# Binder design against the addiction module toxin RelE

The target is the addiction module toxin RelE from the Microgenomates group.

Target sequence: MYYVAASGHIPVADFLNAAGPKIKSKALRILMHVEEYGLHAVISHIKKLSGTPIWEIRILGTDSVRILFITEIDKHVLLLHAFYKKTQKTPAKDIAVALNRLDEYRGRT

Starting minibinder: MKKKKVLIKLMKLNGRAYADIFEVDENGKVLFLLDAAESDSLEEARKKAKELAKKYGAELVKEIYKEVFNQ

Predicted starting complex, target first:
Amino acid sequence: MYYVAASGHIPVADFLNAAGPKIKSKALRILMHVEEYGLHAVISHIKKLSGTPIWEIRILGTDSVRILFITEIDKHVLLLHAFYKKTQKTPAKDIAVALNRLDEYRGRT
Amino acid sequence: MKKKKVLIKLMKLNGRAYADIFEVDENGKVLFLLDAAESDSLEEARKKAKELAKKYGAELVKEIYKEVFNQ
Repeated sequence: MYYVAASGHIPVADFLNAAGPKIKSKALRILMHVEEYGLHAVISHIKKLSGTPIWEIRILGTDSVRILFITEIDKHVLLLHAFYKKTQKTPAKDIAVALNRLDEYRGRT
Repeated sequence: MKKKKVLIKLMKLNGRAYADIFEVDENGKVLFLLDAAESDSLEEARKKAKELAKKYGAELVKEIYKEVFNQ
């Protein structure tokens, strides 16, 4: 499930469309595995970001794409933010974007 | 010596073919993605994935094709 901004923008979808068909296909393939089989099926591609509810999934390939997401109760994956990772650590800016979107999403109820 | 069991899942997305190799348990339940291959064609991706399964010494127990419509 994609996070949808109040403006109607879908940031992760917009990122993948801009990244091109090769990167988009690699991302969609991994996300489909998560949806069909659960996170355990892609355990070597994910990690929990310490001190947050945010997970990071690696789209391994030529471009170092990462997607930040949460798992809702019992199997929902909410895709919050996508970016190119240039460093070993997930940048604080990208974590903050994901956390702000999560807070906005949860405030809707 | 207990041989790993694998499932190969084939799909074509946006002009690329993928063959994902999943390790499965004795009941065929997916445990995790073990490896993957990609190519311009499903036939080539399938061939690469079968070669990878052999490299792992794994028993191929199933091949499935996932139909993916334009997303």

Every structure and binding effect described here is a computational prediction, not a measurement.

## F22→L

Problem: After the binder swap F22→L, does predicted binding go down?

Solution: Yes, it goes down. F22, on strand 2, rests against the target's H33 and Y37; with leucine, the binder cannot be placed reliably. These target rings probably favor a broad aromatic partner.

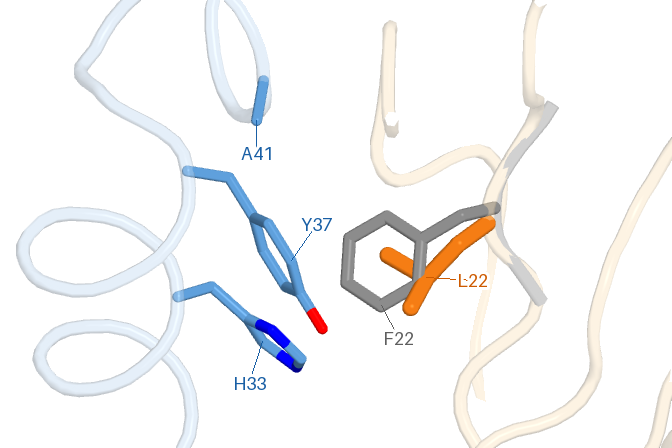
F22→L near target H33, Y37 and A41, with the old side chain gray, the new one orange and target residues blue. Throughout, dashed lines are the polar contacts of just the one model drawn; a bond that most other predictions lack is treated as absent in the text.

## N14→V and E38→D

Problem: Would N14→V and E38→D be worth keeping?

Solution: Not especially; predicted binding barely changes. Loop residue 14 trades a hydrogen bond to target S25 for packing against P21 and S25. On strand 3, the shorter aspartate loses the salt bridge to target K26, while binder Y18 gains a hydrogen bond to S25. Gains and losses may cancel.

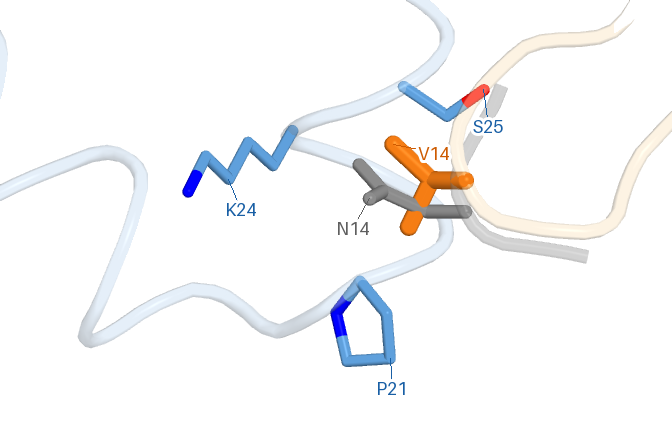
N14→V near target P21, K24 and S25.

## M11→F

Problem: Would M11→F tighten or loosen the modelled grip?

Solution: Loosen it greatly. M11, on strand 1, lies against target R29, and the variant has no dependable docked position. A rigid ring may not fit where flexible methionine does.

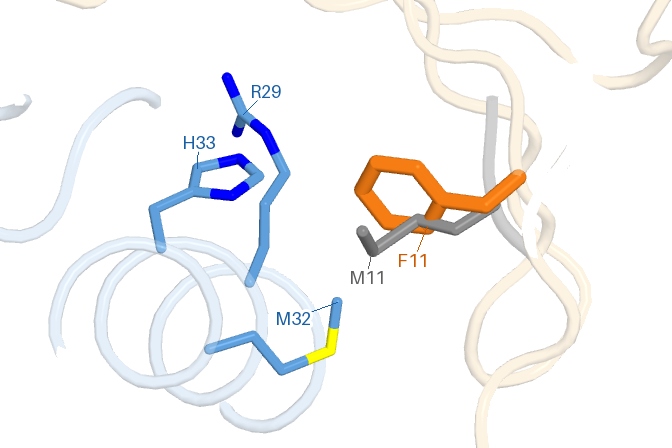
M11→F near target R29, M32 and H33.

## L13→R and L31→I

Problem: Up, down or flat: predicted binding after L13→R and L31→I?

Solution: Far down. L13, on strand 1, meets target S25 and R29, whereas L31, on strand 3, only grazes H40 and A41. The variant's placement is uncertain. Repulsion between the new arginine and R29 is plausible, but neither swap is tested alone.

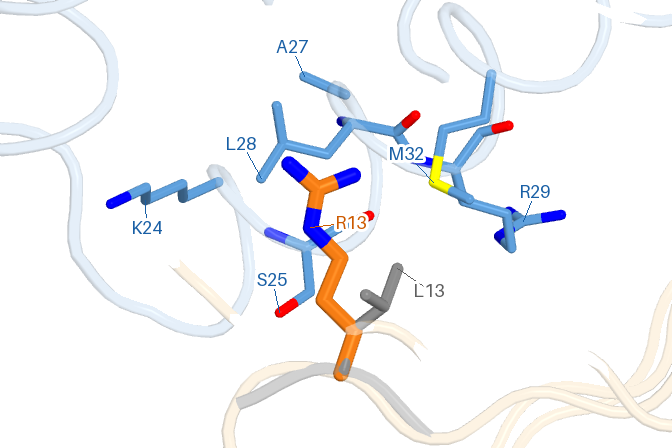
L13→R near target S25, L28 and R29, with the variant laid onto the earlier pose.

## L13→I and Q71→A

Problem: Do L13→I and Q71→A strengthen the binder's hold?

Solution: Yes, predicted binding strengthens. Isoleucine keeps leucine's packing against target S25 and R29. At the binder's tail, glutamine only brushes target K24 and L28, while alanine's backbone hydrogen-bonds to K24. Binder K9 loses its hydrogen bond to Y37, and M11 its contact with R29. Either swap could explain the gain, and both enter the parent sequence.

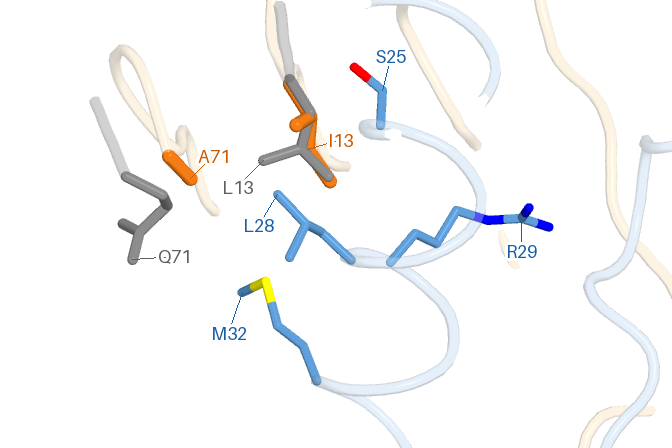
L13→I and Q71→A, with target S25, L28, R29 and M32.

## K9→S and L33→V

Problem: Do K9→S and L33→V leave the target more firmly bound than the parent sequence does?

Solution: No, less firmly, by prediction. K9, on strand 1, forms a salt bridge with target E36 and leans on Y37; serine merely skims H33. Valine keeps strand 3's backbone hydrogen bond to target A41, and binder M11 gains packing against R29 and H33. The lost charge pair is a likely cause, though valine may contribute.

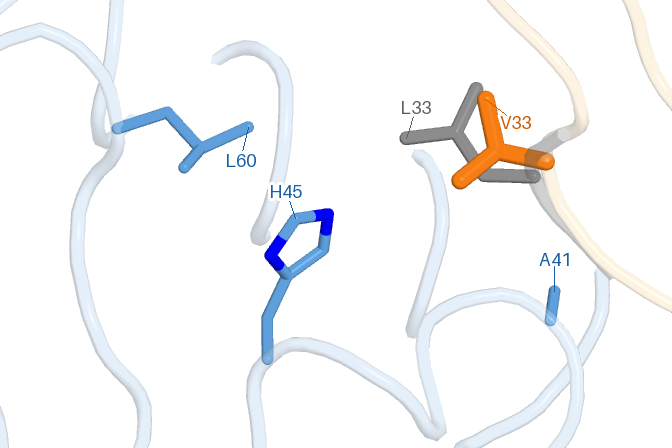
L33→V near target A41, H45 and L60.

## F32→V

Problem: After F32→V, does predicted binding fall?

Solution: No, it stays level. F32, on strand 3, presses against target A41, while valine only brushes H40, A41 and I43. The ring seems dispensable.

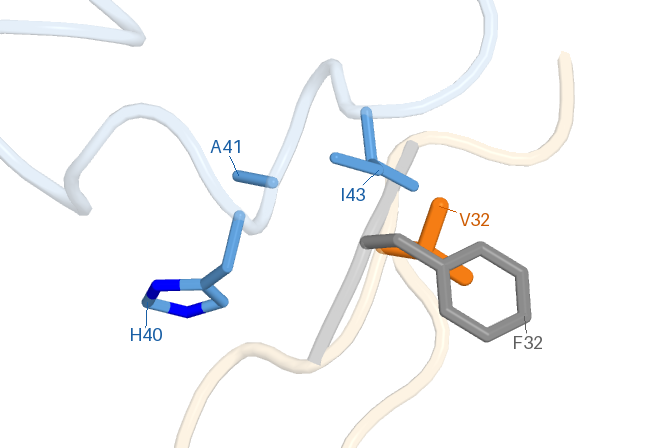
F32→V near target H40, A41 and I43.

## D20→S and F32→M

Problem: If D20→S and F32→M were adopted, would they help?

Solution: No, predicted binding declines sharply. D20, on strand 2, forms a salt bridge with target R29 and a hydrogen bond with H33. The variant docks differently, with serine bonding to target N100 and methionine making no lasting contact. Since position 32 tolerates valine, losing the aspartate is the likelier cause.

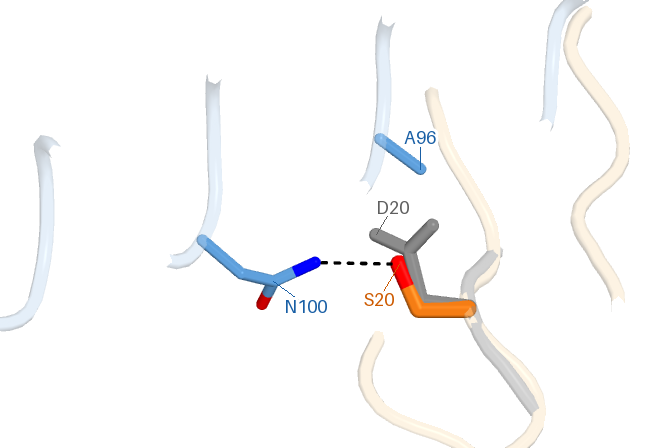
D20→S near target A96 and N100, with the old binder laid onto the new pose.

## Y18→F

Problem: Would Y18→F tighten or loosen the predicted grip?

Solution: Neither, likely. Both rings reach from strand 2 to target S25, K26 and R29, so the hydroxyl appears to add little.

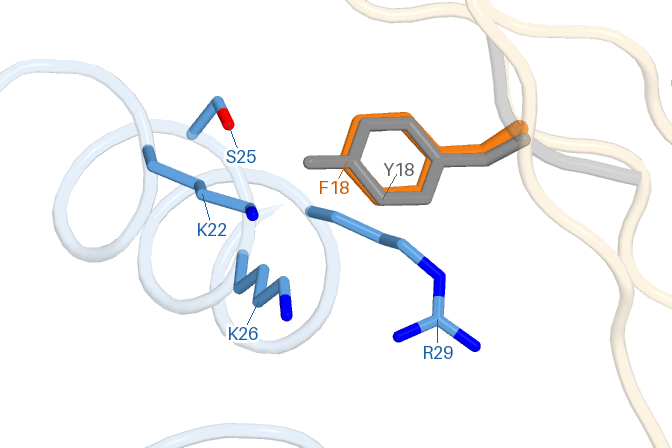
Y18→F near target K22, S25, K26 and R29.

## K66→Q

Problem: Up, down or flat: computed binding after K66→Q?

Solution: Flat. K66, on strand 4, lies against target M32, and glutamine hardly reaches M32 and E36. Lysine's contact seems to matter little.

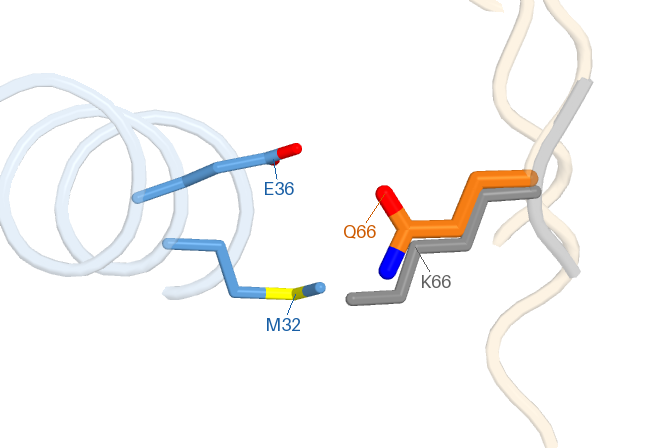
K66→Q near target M32 and E36.

## I13→L and F32→E

Problem: Do I13→L and F32→E strengthen the hold on the target?

Solution: No, predicted binding weakens. Leucine still meets target S25 and R29, while glutamate exchanges packing on A41 for contact with I43 and a hydrogen bond to S44. Binder K9 regains its bond to Y37, and M11 its contact with R29. These contacts do not explain the decline, and either swap may be responsible.

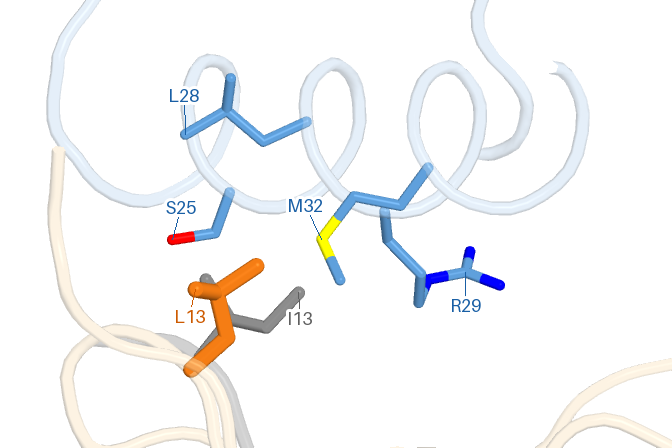
I13→L near target S25, L28, R29 and M32.

## M11→N and V30→F

Problem: Compared with the parent sequence, do M11→N and V30→F bind the target more firmly?

Solution: No, far less firmly in the prediction. Binder M11 now rests on target M32, and loop residue V30 sits against Y37 while its backbone hydrogen-bonds to H40. No trustworthy pose emerges for the variant. Added polarity at 11 or added bulk at 30 could be the cause.

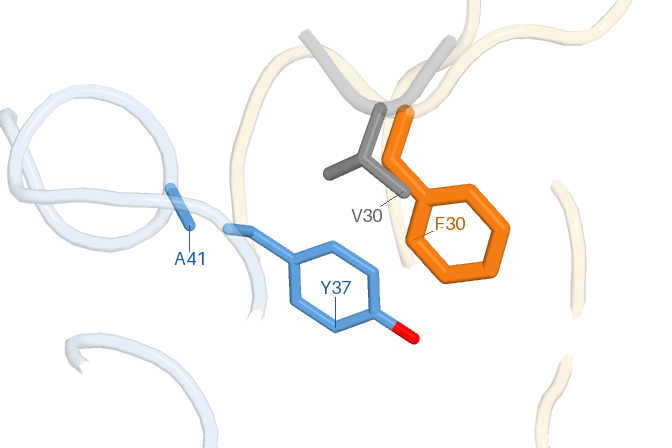
V30→F near target Y37 and A41.

## V30→F

Problem: With V30→F alone, does predicted binding go down?

Solution: Yes, steeply. The binder again cannot be placed with confidence, so this swap suffices for a large loss, and the effect of M11→N stays unknown. The space beside target Y37 probably suits valine but not a large ring.

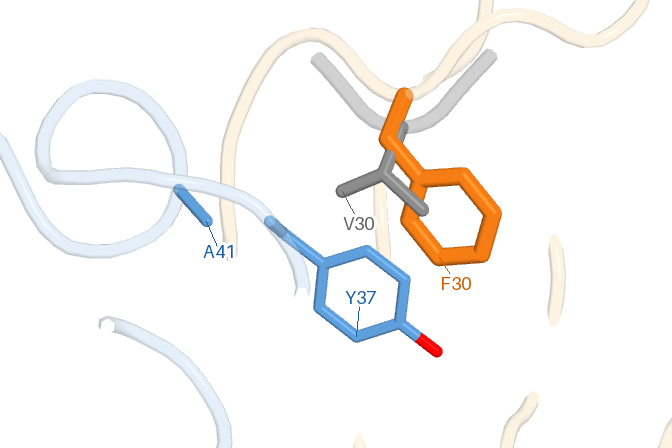
V30→F near target Y37 and A41.

## L33→M

Problem: Would L33→M be worth keeping?

Solution: Yes, predicted binding improves. Methionine preserves strand 3's backbone hydrogen bond to target A41 and adds packing against H45, probably through its longer, flexible reach. Binder K9 also gains contact with target H33, and Y18 a hydrogen bond to K26's backbone. The swap joins the parent sequence.

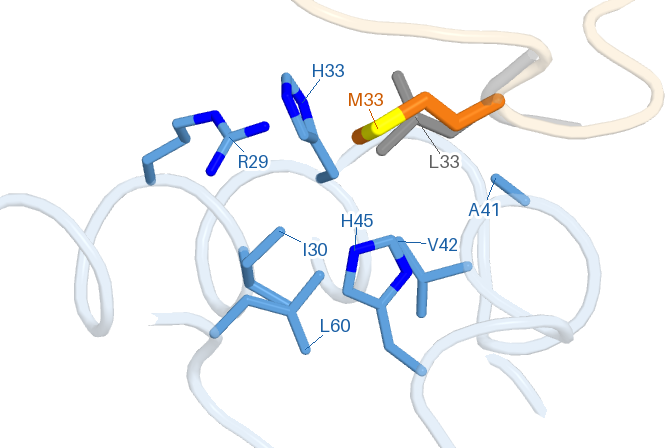
L33→M near target H33, A41, V42 and H45.

## K9→L, D20→P and V30→I

Problem: Would K9→L, D20→P and V30→I tighten or loosen the modelled grip?

Solution: Loosen it considerably. The swaps remove the charges that pair with target E36 and R29, and enlarge the side chain beside Y37. Proline may also distort strand 2. The variant has no reliable pose, and the causes cannot be separated.

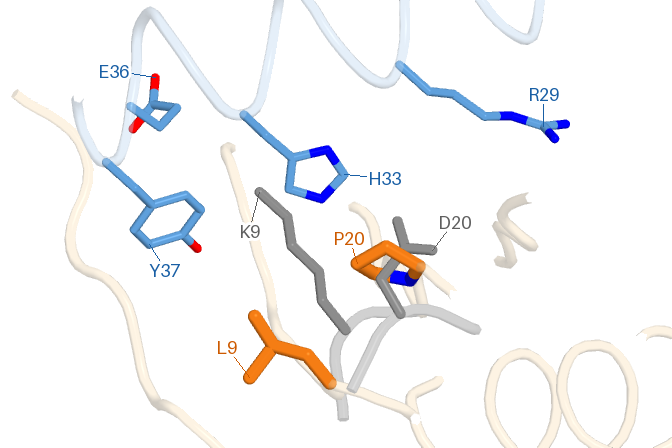
D20→P and K9→L near target R29, H33, E36 and Y37.

## R16→F, Y18→F and A36→S

Problem: Up, down or flat: predicted binding after R16→F, Y18→F and A36→S?

Solution: Up. On strand 2, R16 only grazes target S25, whereas F16 covers P21, K22 and S25. F18 keeps the ring's packing but loses tyrosine's hydrogen bonds to S25 and K26, and binder I13 gains a backbone bond to S25. Position 36, on strand 3, hardly meets target R29 either way. F16 plausibly helps by replacing a positive charge near target lysines with a nonpolar surface, though it is not tested alone. All three swaps are carried forward.

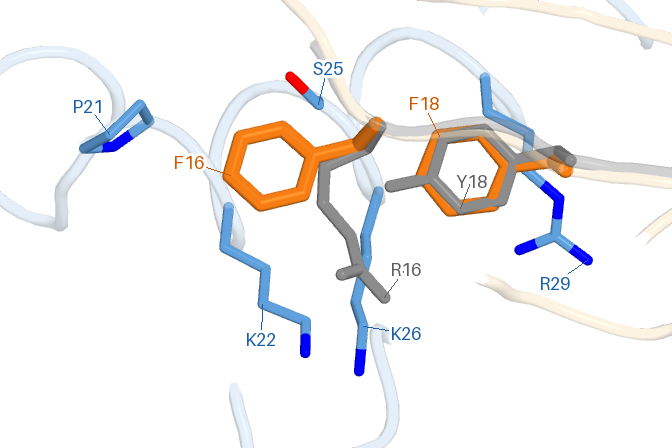
Y18→F and R16→F near target P21, K22, S25, K26 and R29.

## L31→Y and A71→E

Problem: Do L31→Y and A71→E strengthen the binder's hold?

Solution: No, predicted binding gets weaker. Tyrosine, like leucine, only skims target H40 and A41. Glutamate at the tail loses alanine's backbone hydrogen bond to target K24, which may explain the decline, although the tyrosine could contribute.

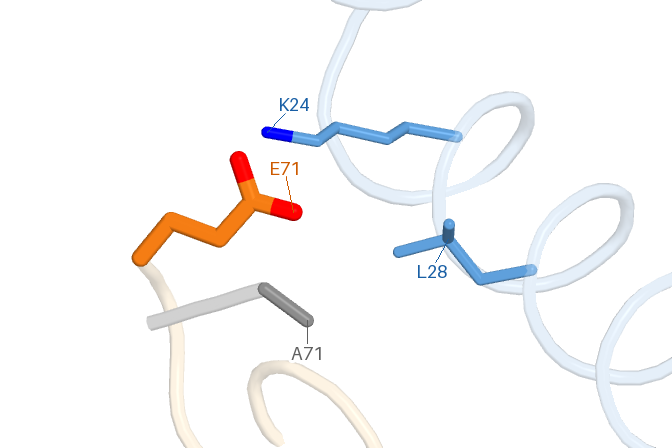
A71→E near target K24 and L28.

## K2→P

Problem: Does K2→P leave the target more firmly bound than the parent sequence does?

Solution: No, about as firmly, by prediction. Neither residue at this loop position makes lasting contact with the target, so the parent sequence stands.

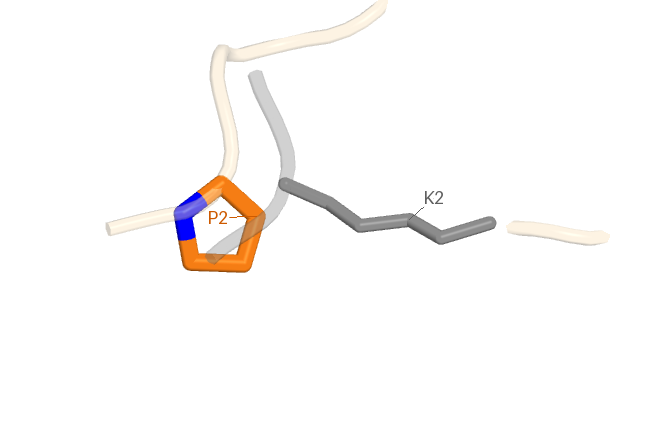
K2→P, with no target residue close enough to be drawn.

## The resulting design

The best design carries L13→I, R16→F, Y18→F, L33→M, A36→S and Q71→A. Its predicted binding is far better than the starting design's, and its interface is modelled with confidence.

Final sequence: MKKKKVLIKLMKINGFAFADIFEVDENGKVLFMLDSAESDSLEEARKKAKELAKKYGAELVKEIYKEVFNA

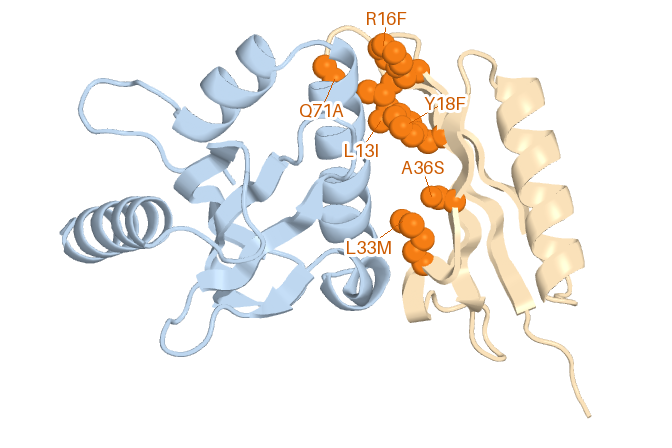
The whole final complex, with the target pale blue, the binder pale orange and side chains that differ from the start as orange spheres.

## What this target wants from a binder

The predictions favor a binder whose strands cover the target's helical surface from P21 to H45. At its center, they favor aspartate at binder position 20 for target R29 and H33, lysine at 9 for E36, and phenylalanine at 22 for H33 and Y37. The evidence for the two charges comes from combined swaps.

Around these, the favored binder residues are flexible methionine at 11, small valine at 30, and methionine at 33, which reaches target H45. Isoleucine at 13 and rings at 16 and 18 cover the target's P21 to R29 stretch, and alanine at 71 bonds to K24 through its backbone, though the gains at 13, 16 and 71 come with other swaps. Binder positions 2, 18, 32 and 66 each tolerate the single swap tried.

The predictions most clearly disfavor phenylalanine at binder positions 11 and 30, and leucine at 22. Less certainly, they argue against arginine at 13, glutamate at 32 or 71, and removing the charge at 9 or 20.